The site on this YCII-related domain-containing protein posed a problem of mixed chemistry: a binder had to accommodate acidic helices, a partly hydrophobic strand surface and nearby arginines. A nanobody (VHH) was varied against it. All structures and binding outcomes here were computational predictions, not measurements.

Target: MLYASFARVRPDKVDKLQAWLAELMRRRAEVLESFRQEGTREEQAYLLPDGQGFVLVHITDADDSDQANAAYETSSLPIDIEHHAMLEECLAERLPLRPSYRCTAAGD

Starting nanobody: QVQLVESGGGLVQAGGSLRLSCAASGYTLSDYTNGWFRQAPGKEREGVAAMTRKSGSQLYADSVKGRFTISRDKGKNTVYLQMDSLKPEDTATYYCAARDYTFFYGFTNHWGQGTQVTVSS

The predicted pose of the binder on its target:
Amino acid sequence: MLYASFARVRPDKVDKLQAWLAELMRRRAEVLESFRQEGTREEQAYLLPDGQGFVLVHITDADDSDQANAAYETSSLPIDIEHHAMLEECLAERLPLRPSYRCTAAGD
Amino acid sequence: QVQLVESGGGLVQAGGSLRLSCAASGYTLSDYTNGWFRQAPGKEREGVAAMTRKSGSQLYADSVKGRFTISRDKGKNTVYLQMDSLKPEDTATYYCAARDYTFFYGFTNHWGQGTQVTVSS
């Protein structure tokens, strides 16, 4: 199932967050280990510009978002610990958006 | 307004036990994933235990598996962390946390103020 989250990026942290996202792509083997713990198949992240700065748009395909979040929160993998710290430093407020439209062919 | 208040920390000898409590107000426990985090001086905050919102499934960091148990009491709107066989390396400030399950990847919605756990050798 697809899950999306949205958060405002702190204005002085945009470059740092971009560098971290690039680092994640270089560390693919560690990211895949995190995916195995979570039951995640794919993730994408976008830095969306708007008139007030940037929004991090994070999209994940996983079977169970509760399980995936719990696994990520209790992970001892270095990449997950670094990811927690980076997001806490770089993100300001969450944007509690819900889909205005959602349709899935999966699991029916 | 969501509030989380931790209690039950203190000084304990290695091999001892403590039970942490997290009293929640301003929300219902079943609307959030609940977890316990800890931070030792000079280290990053790390997750030690989590409980899923729907099924109540329990997940633990490798360093605490078999020693720590997360639980909740929906009637008291309280989350617990039973810590057994404590080691000096468990010394840290322990935080209760809650996450809206619609937020994915490392953004915890709410934190408590923390309770100190000190394990002497």

Numbering ran sequentially along each chain rather than following an antibody scheme. Each mutant was built on and compared with the baseline, the best design up to that point. All substitutions were in the binder.

### Mutant 1

F104L, in CDR3, scored level with the baseline. The phenylalanine had rested against target T60 and A68, whereas leucine met L91 instead, perhaps trading one hydrophobic contact for another. The starting design was kept.

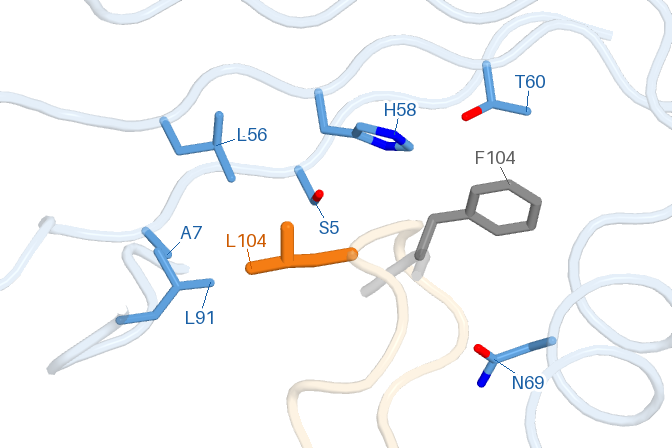
F104L near target T60 and L91, with the old side chain gray, the new one orange and target residues blue. Here and below, any dashes link polar atoms that lie close in one sampled model; the discussion ignores those that don't recur across predictions.

### Mutant 2

S55G+R99S+T102D+Y105W was predicted to be harmful. No reliable complex emerged. In CDR3, R99 had paired with target E73, T102 had touched target R98, and Y105 had hydrogen-bonded to target E38 and E43; S55 in CDR2 had lacked a stable partner. No single substitution could be blamed.

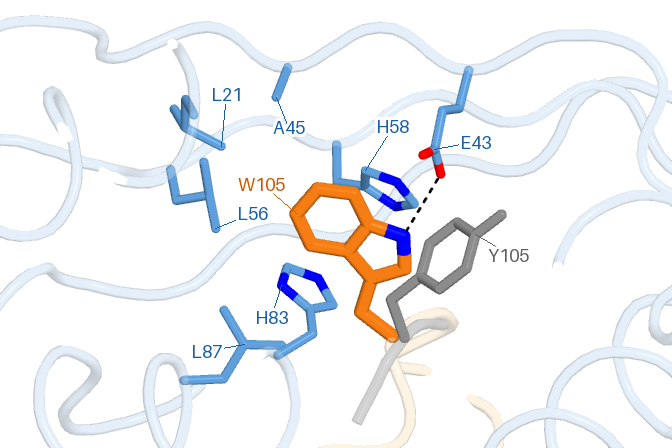
Y105W with target E43, H58 and H83.

### Mutant 3

T33N+T52H scored far below the baseline. T33 in CDR1 had grazed target D66 and E73, and T52 in CDR2 had lain against D66. A bulkier histidine might have crowded that helix, but the mutant could not be placed dependably, leaving the cause open.

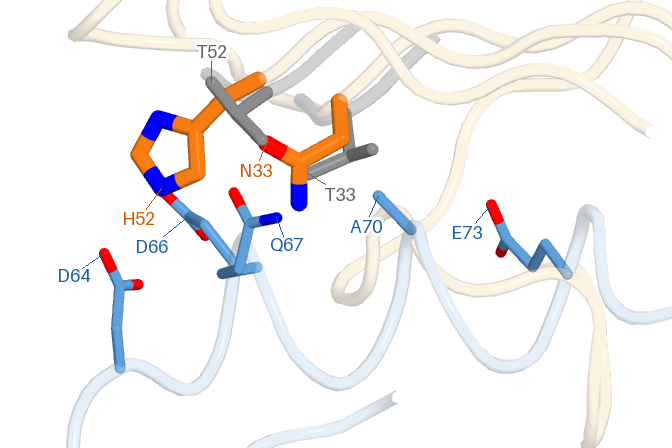
T52H and T33N, laid onto the earlier design's pose, near target D66, A70 and E73.

### Mutant 4

The predicted effect of R99E was strongly negative. The CDR3 arginine had contacted target N69 and formed a salt bridge with E73. Glutamate left no credible pose, plausibly because it turned that attraction into repulsion.

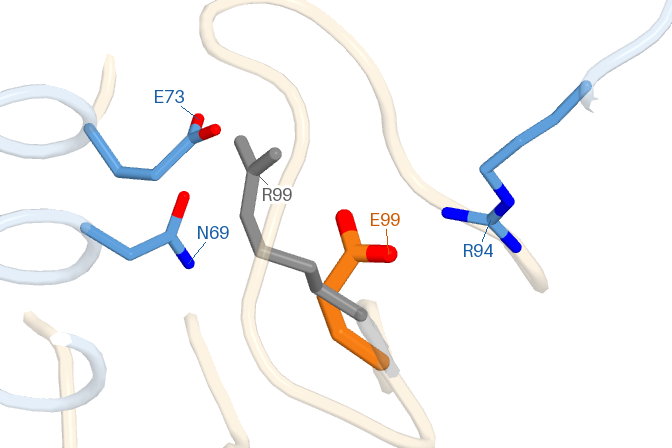
R99E with target N69, E73 and R94.

### Mutant 5

T33N+Y101G+F103W+N109D was predicted to be advantageous and became the baseline. Where threonine had only grazed, N33 hydrogen-bonded to the backbone of target D66. In CDR3, Y101 had scarcely reached target S65, but the glycine backbone bonded to both S65 and N69, perhaps because the loop could approach more closely.

W103 added target S5 to the existing R94 contact, and D109 turned a hydrogen bond with R94 into a salt bridge. Credit could not be divided, although T33N was evidently acceptable here, casting suspicion on T52H in mutant 3.

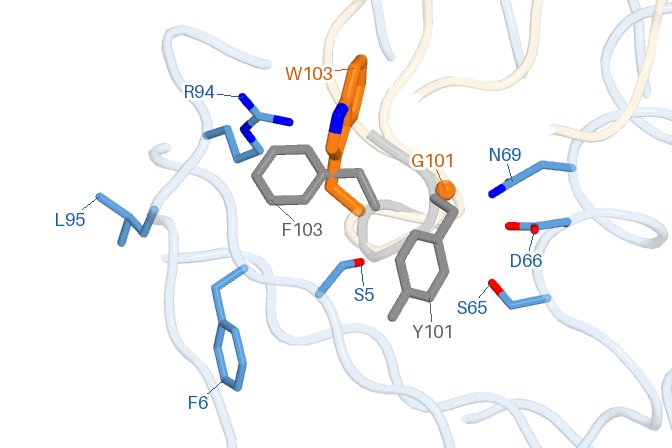
F103W and Y101G with target S5, S65, N69 and R94.

### Mutant 6

R99Y+D100E scored below the baseline. Tyrosine touched target N69 but gave up the E73 salt bridge, while the longer acid at 100 lost its pairing with target R94 and only brushed R98. Binder N33 and F104 also lost contacts, suggesting that the disturbance spread.

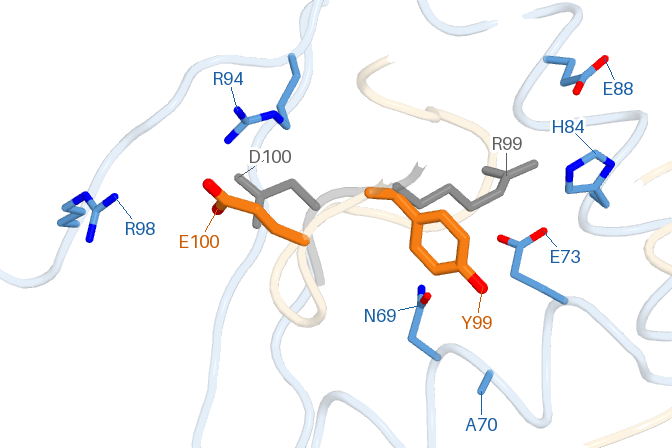
R99Y and D100E with target N69, E73, R94 and R98.

### Mutant 7

W103Y+G106F+F107V+D109W was predicted to be severely damaging. These CDR3 residues had met the target at S5 and R94 (W103), marginally at L91 (G106), at A92 (F107) and through an R94 salt bridge (D109). Added bulk and lost charge were both possible causes, but no trustworthy pose was available to distinguish them.

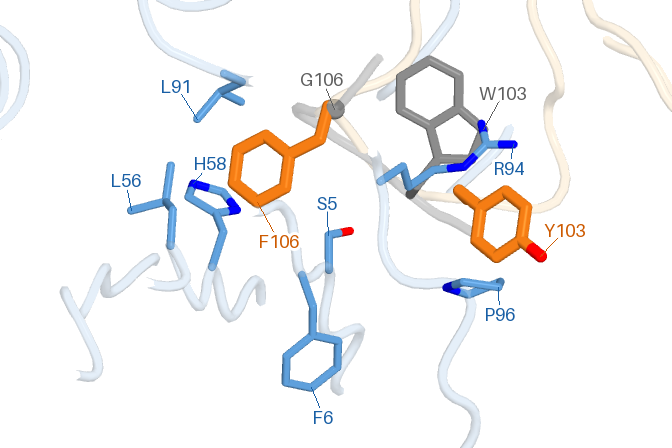
G106F and W103Y with target S5, L91 and R94.

### Mutant 8

Y105M was predicted to be harmless, with no gain to displace the baseline. Methionine stayed against target H58 and Y72 but lost H83 and the tyrosine's hydrogen bonds to E38 and E43. Those bonds apparently contributed little overall.

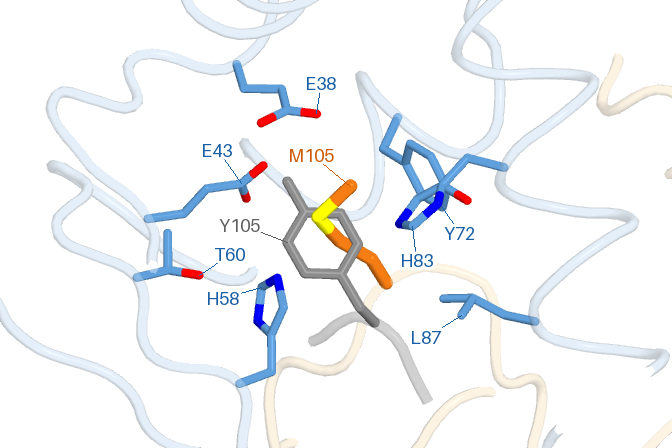
Y105M with target E38, E43, H58 and Y72.

### Mutant 9

For N33Y+F107L, the predicted effect was negative. Y33 exchanged the target D66 contacts for N69, A70 and E73, and L107 added target L91 to A92. Binder G101 lost its bond to target S65, so the larger CDR1 residue may have shifted the fit, though neither substitution was isolated.

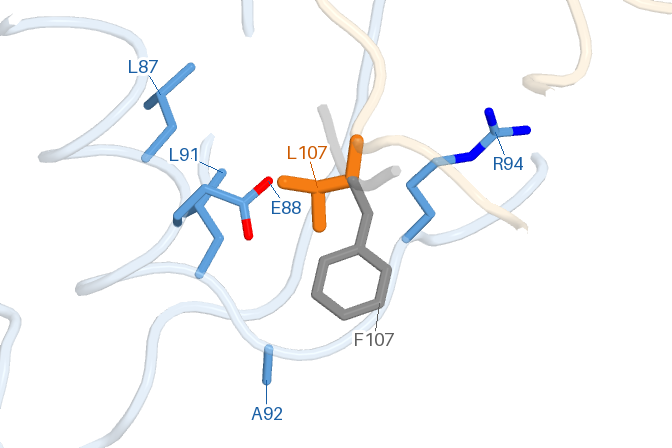
F107L with target L91, A92 and R94.

### Mutant 10

Y105P was predicted to be tolerated, and the baseline stood. Proline retained target H58 and Y72, and its backbone bonded to S5, while neighboring binder residues F104 and G106 gained contacts. Again, the tyrosine's bonds to target E38 and E43 seemed dispensable.

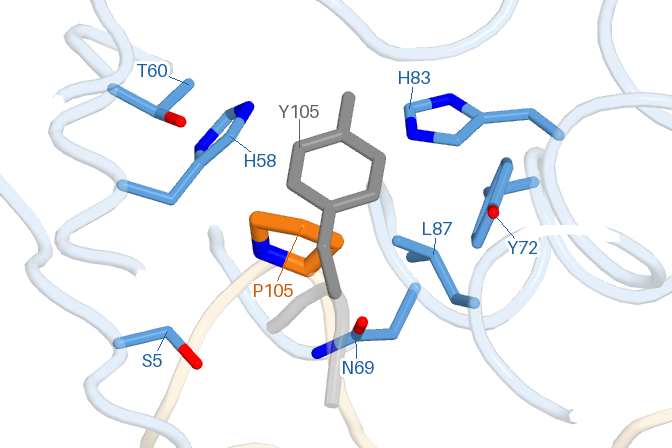
Y105P with target S5, H58 and Y72.

### Mutant 11

R53E, in CDR2, was predicted to be harmful. A salt bridge with target D66 gave way to two neighboring negative charges, and binder N33 no longer nestled against D66. Repulsion from the acidic helix was the likely explanation.

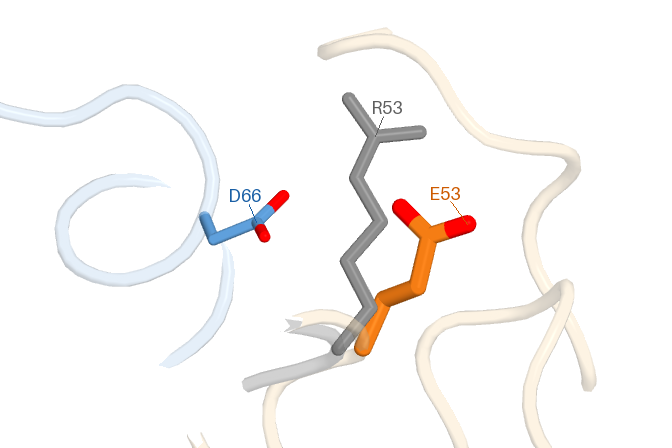
R53E beside target D66.

### Mutant 12

T102Y+Y105D scored far above the baseline and replaced it. T102 had only skimmed target A4 and S5, whereas the tyrosine ring lay against Y3 and R98. D105 left the tyrosine's site around target H58 and Y72 to form a salt bridge with R94.

Binder D100 meanwhile switched from target R94 to R98, and W103 reached target P96. The pair appeared to reseat CDR3 so that both arginines had acidic partners, but their separate contributions were unknown.

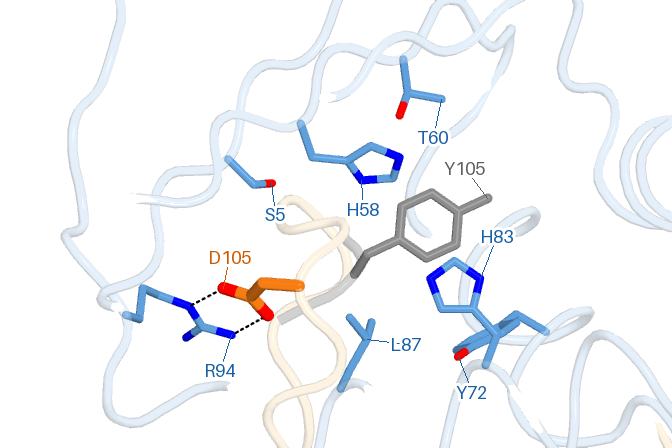
Y105D with target H58, Y72 and R94.

### Mutant 13

The predicted effect of R53Y+D105V+G106S+F107W was strongly negative. It removed the charges pairing with target D66 and R94, enlarged a glycine lying near target H84 and L87, and altered the ring covering target L91 through R94. The resulting pose was too uncertain to show which mattered.

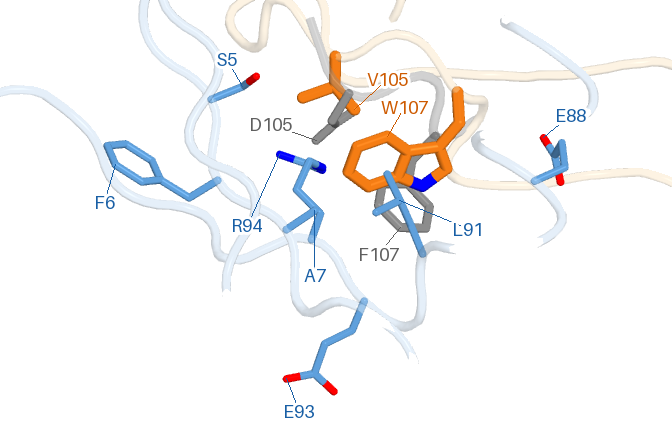
F107W and D105V with target L91, E93 and R94.

### Mutant 14

F104L, now in the revised loop, scored below the baseline. Leucine kept target Y3, T60, S65 and A68 and added N69, but lost the ring's contact with H58 and the backbone bond to S5. The same substitution had been neutral in mutant 1, suggesting that the ring mattered more once CDR3 had settled into this pocket.

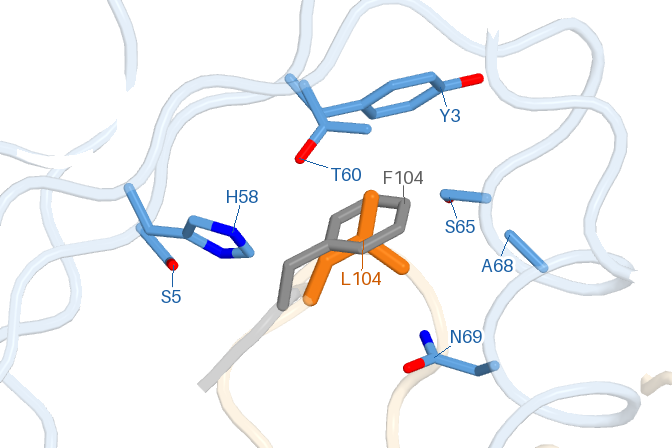
F104L with target Y3, S5, H58 and T60.

### Mutant 15

S55T+R99F+Y102S+W103R was predicted to be highly damaging. F99 touched target E73 without a salt bridge, and S102 traded target Y3 and R98 for a hydrogen bond to S5. R103 abandoned the tryptophan's site around target R94 and P96 for the acids E38, E43 and D80, while position 55 still had no stable partner. The new salt bridges apparently could not offset the losses.

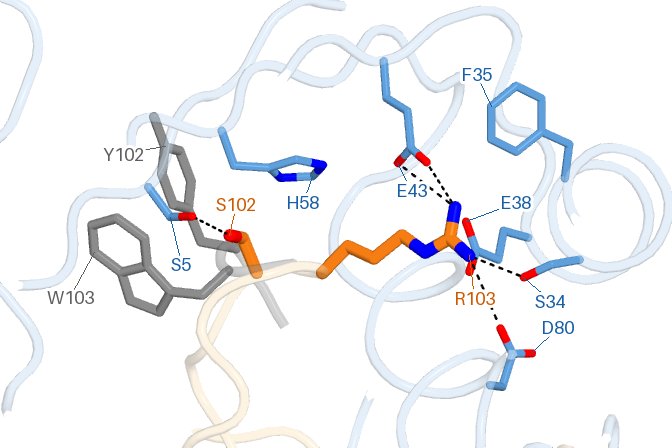
W103R and Y102S, with the old binder laid onto the new pose, near target S5, E38, E43 and D80.

### Mutant 16

R99M+D109N scored far below the baseline. M99 still touched target E73, and N109 hydrogen-bonded to it, but the salt bridges from 99 to E73 and from 109 to target R94 were gone. Similar size without charge seemed insufficient, at least when both positions changed.

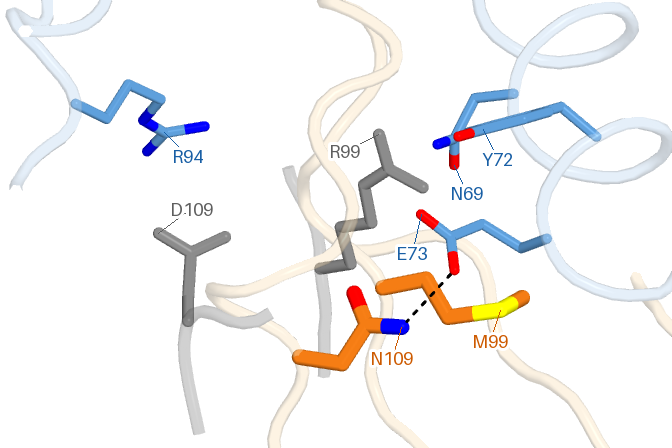
R99M and D109N with target N69, E73 and R94.

### Mutant 17

T108I, in CDR3, was predicted to be helpful and was carried forward. Threonine had made no lasting contact, and isoleucine only brushed target E73, while binder F104 gained target N69. These small changes did not clearly explain the improvement.

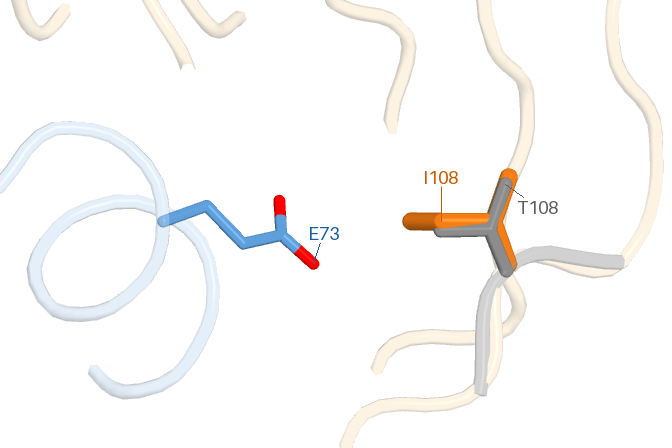
T108I near target E73.

### Mutant 18

R53K+W103Y+F104H+F107L was predicted to be damaging. K53 preserved the salt bridge with target D66, and L107 kept most of the phenylalanine's partners except target A92. Y103 replaced close contact with target L97 and R98 by hydrogen bonds, and H104 bonded to target S65 but no longer pressed against H58, A68 or N69. Reduced hydrophobic contact may have outweighed the new polar bonds.

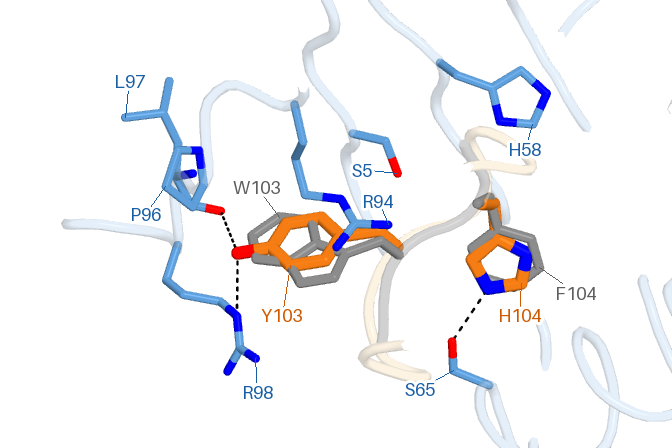
F104H and W103Y with target H58, S65, L97 and R98.

### Final design and target preferences

The best design was mutant 17, which carried T33N+Y101G+T102Y+F103W+Y105D+T108I+N109D. It scored far above the starting nanobody, and its predicted interface was confident.

Final nanobody: QVQLVESGGGLVQAGGSLRLSCAASGYTLSDYNNGWFRQAPGKEREGVAAMTRKSGSQLYADSVKGRFTISRDKGKNTVYLQMDSLKPEDTATYYCAARDGYWFDGFIDHWGQGTQVTVSS

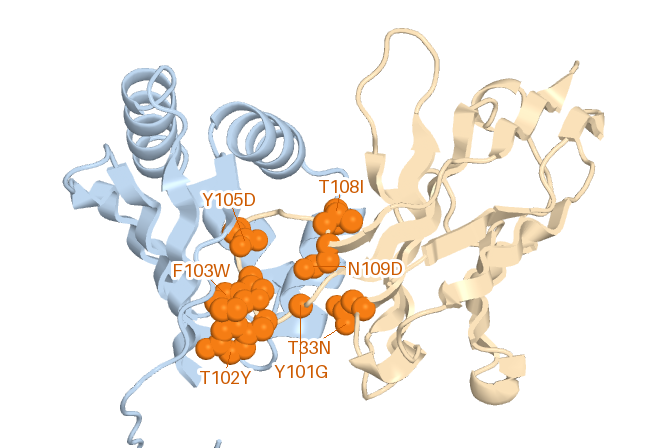
The final complex, with the target pale blue, the binder pale orange and side chains that differ from the start as orange spheres.

The predictions favored matching each charged region of the target: binder R53 and R99 opposite the helical D66 and E73, D100 opposite R98, and D105 and D109 opposite R94. Between these regions they favored an aromatic CDR3, with Y102 against target Y3 and R98, W103 across S5, R94 and the adjoining loop, F104 among Y3, H58 and T60, and F107 along L91 through R94. Binder N33 and the G101 backbone supplied hydrogen bonds to the helix, and isoleucine was preferred to threonine at 108 for unclear reasons.

The clearest things to avoid were glutamate at binder 53 or 99 and, in the revised loop, leucine at 104. Every mutant lacking R99 scored lower, as did every one that replaced W103 or F107, although most of that evidence came from combined substitutions. Additional polar contacts did not by themselves make a better predicted binder when they came at the cost of these charges and rings.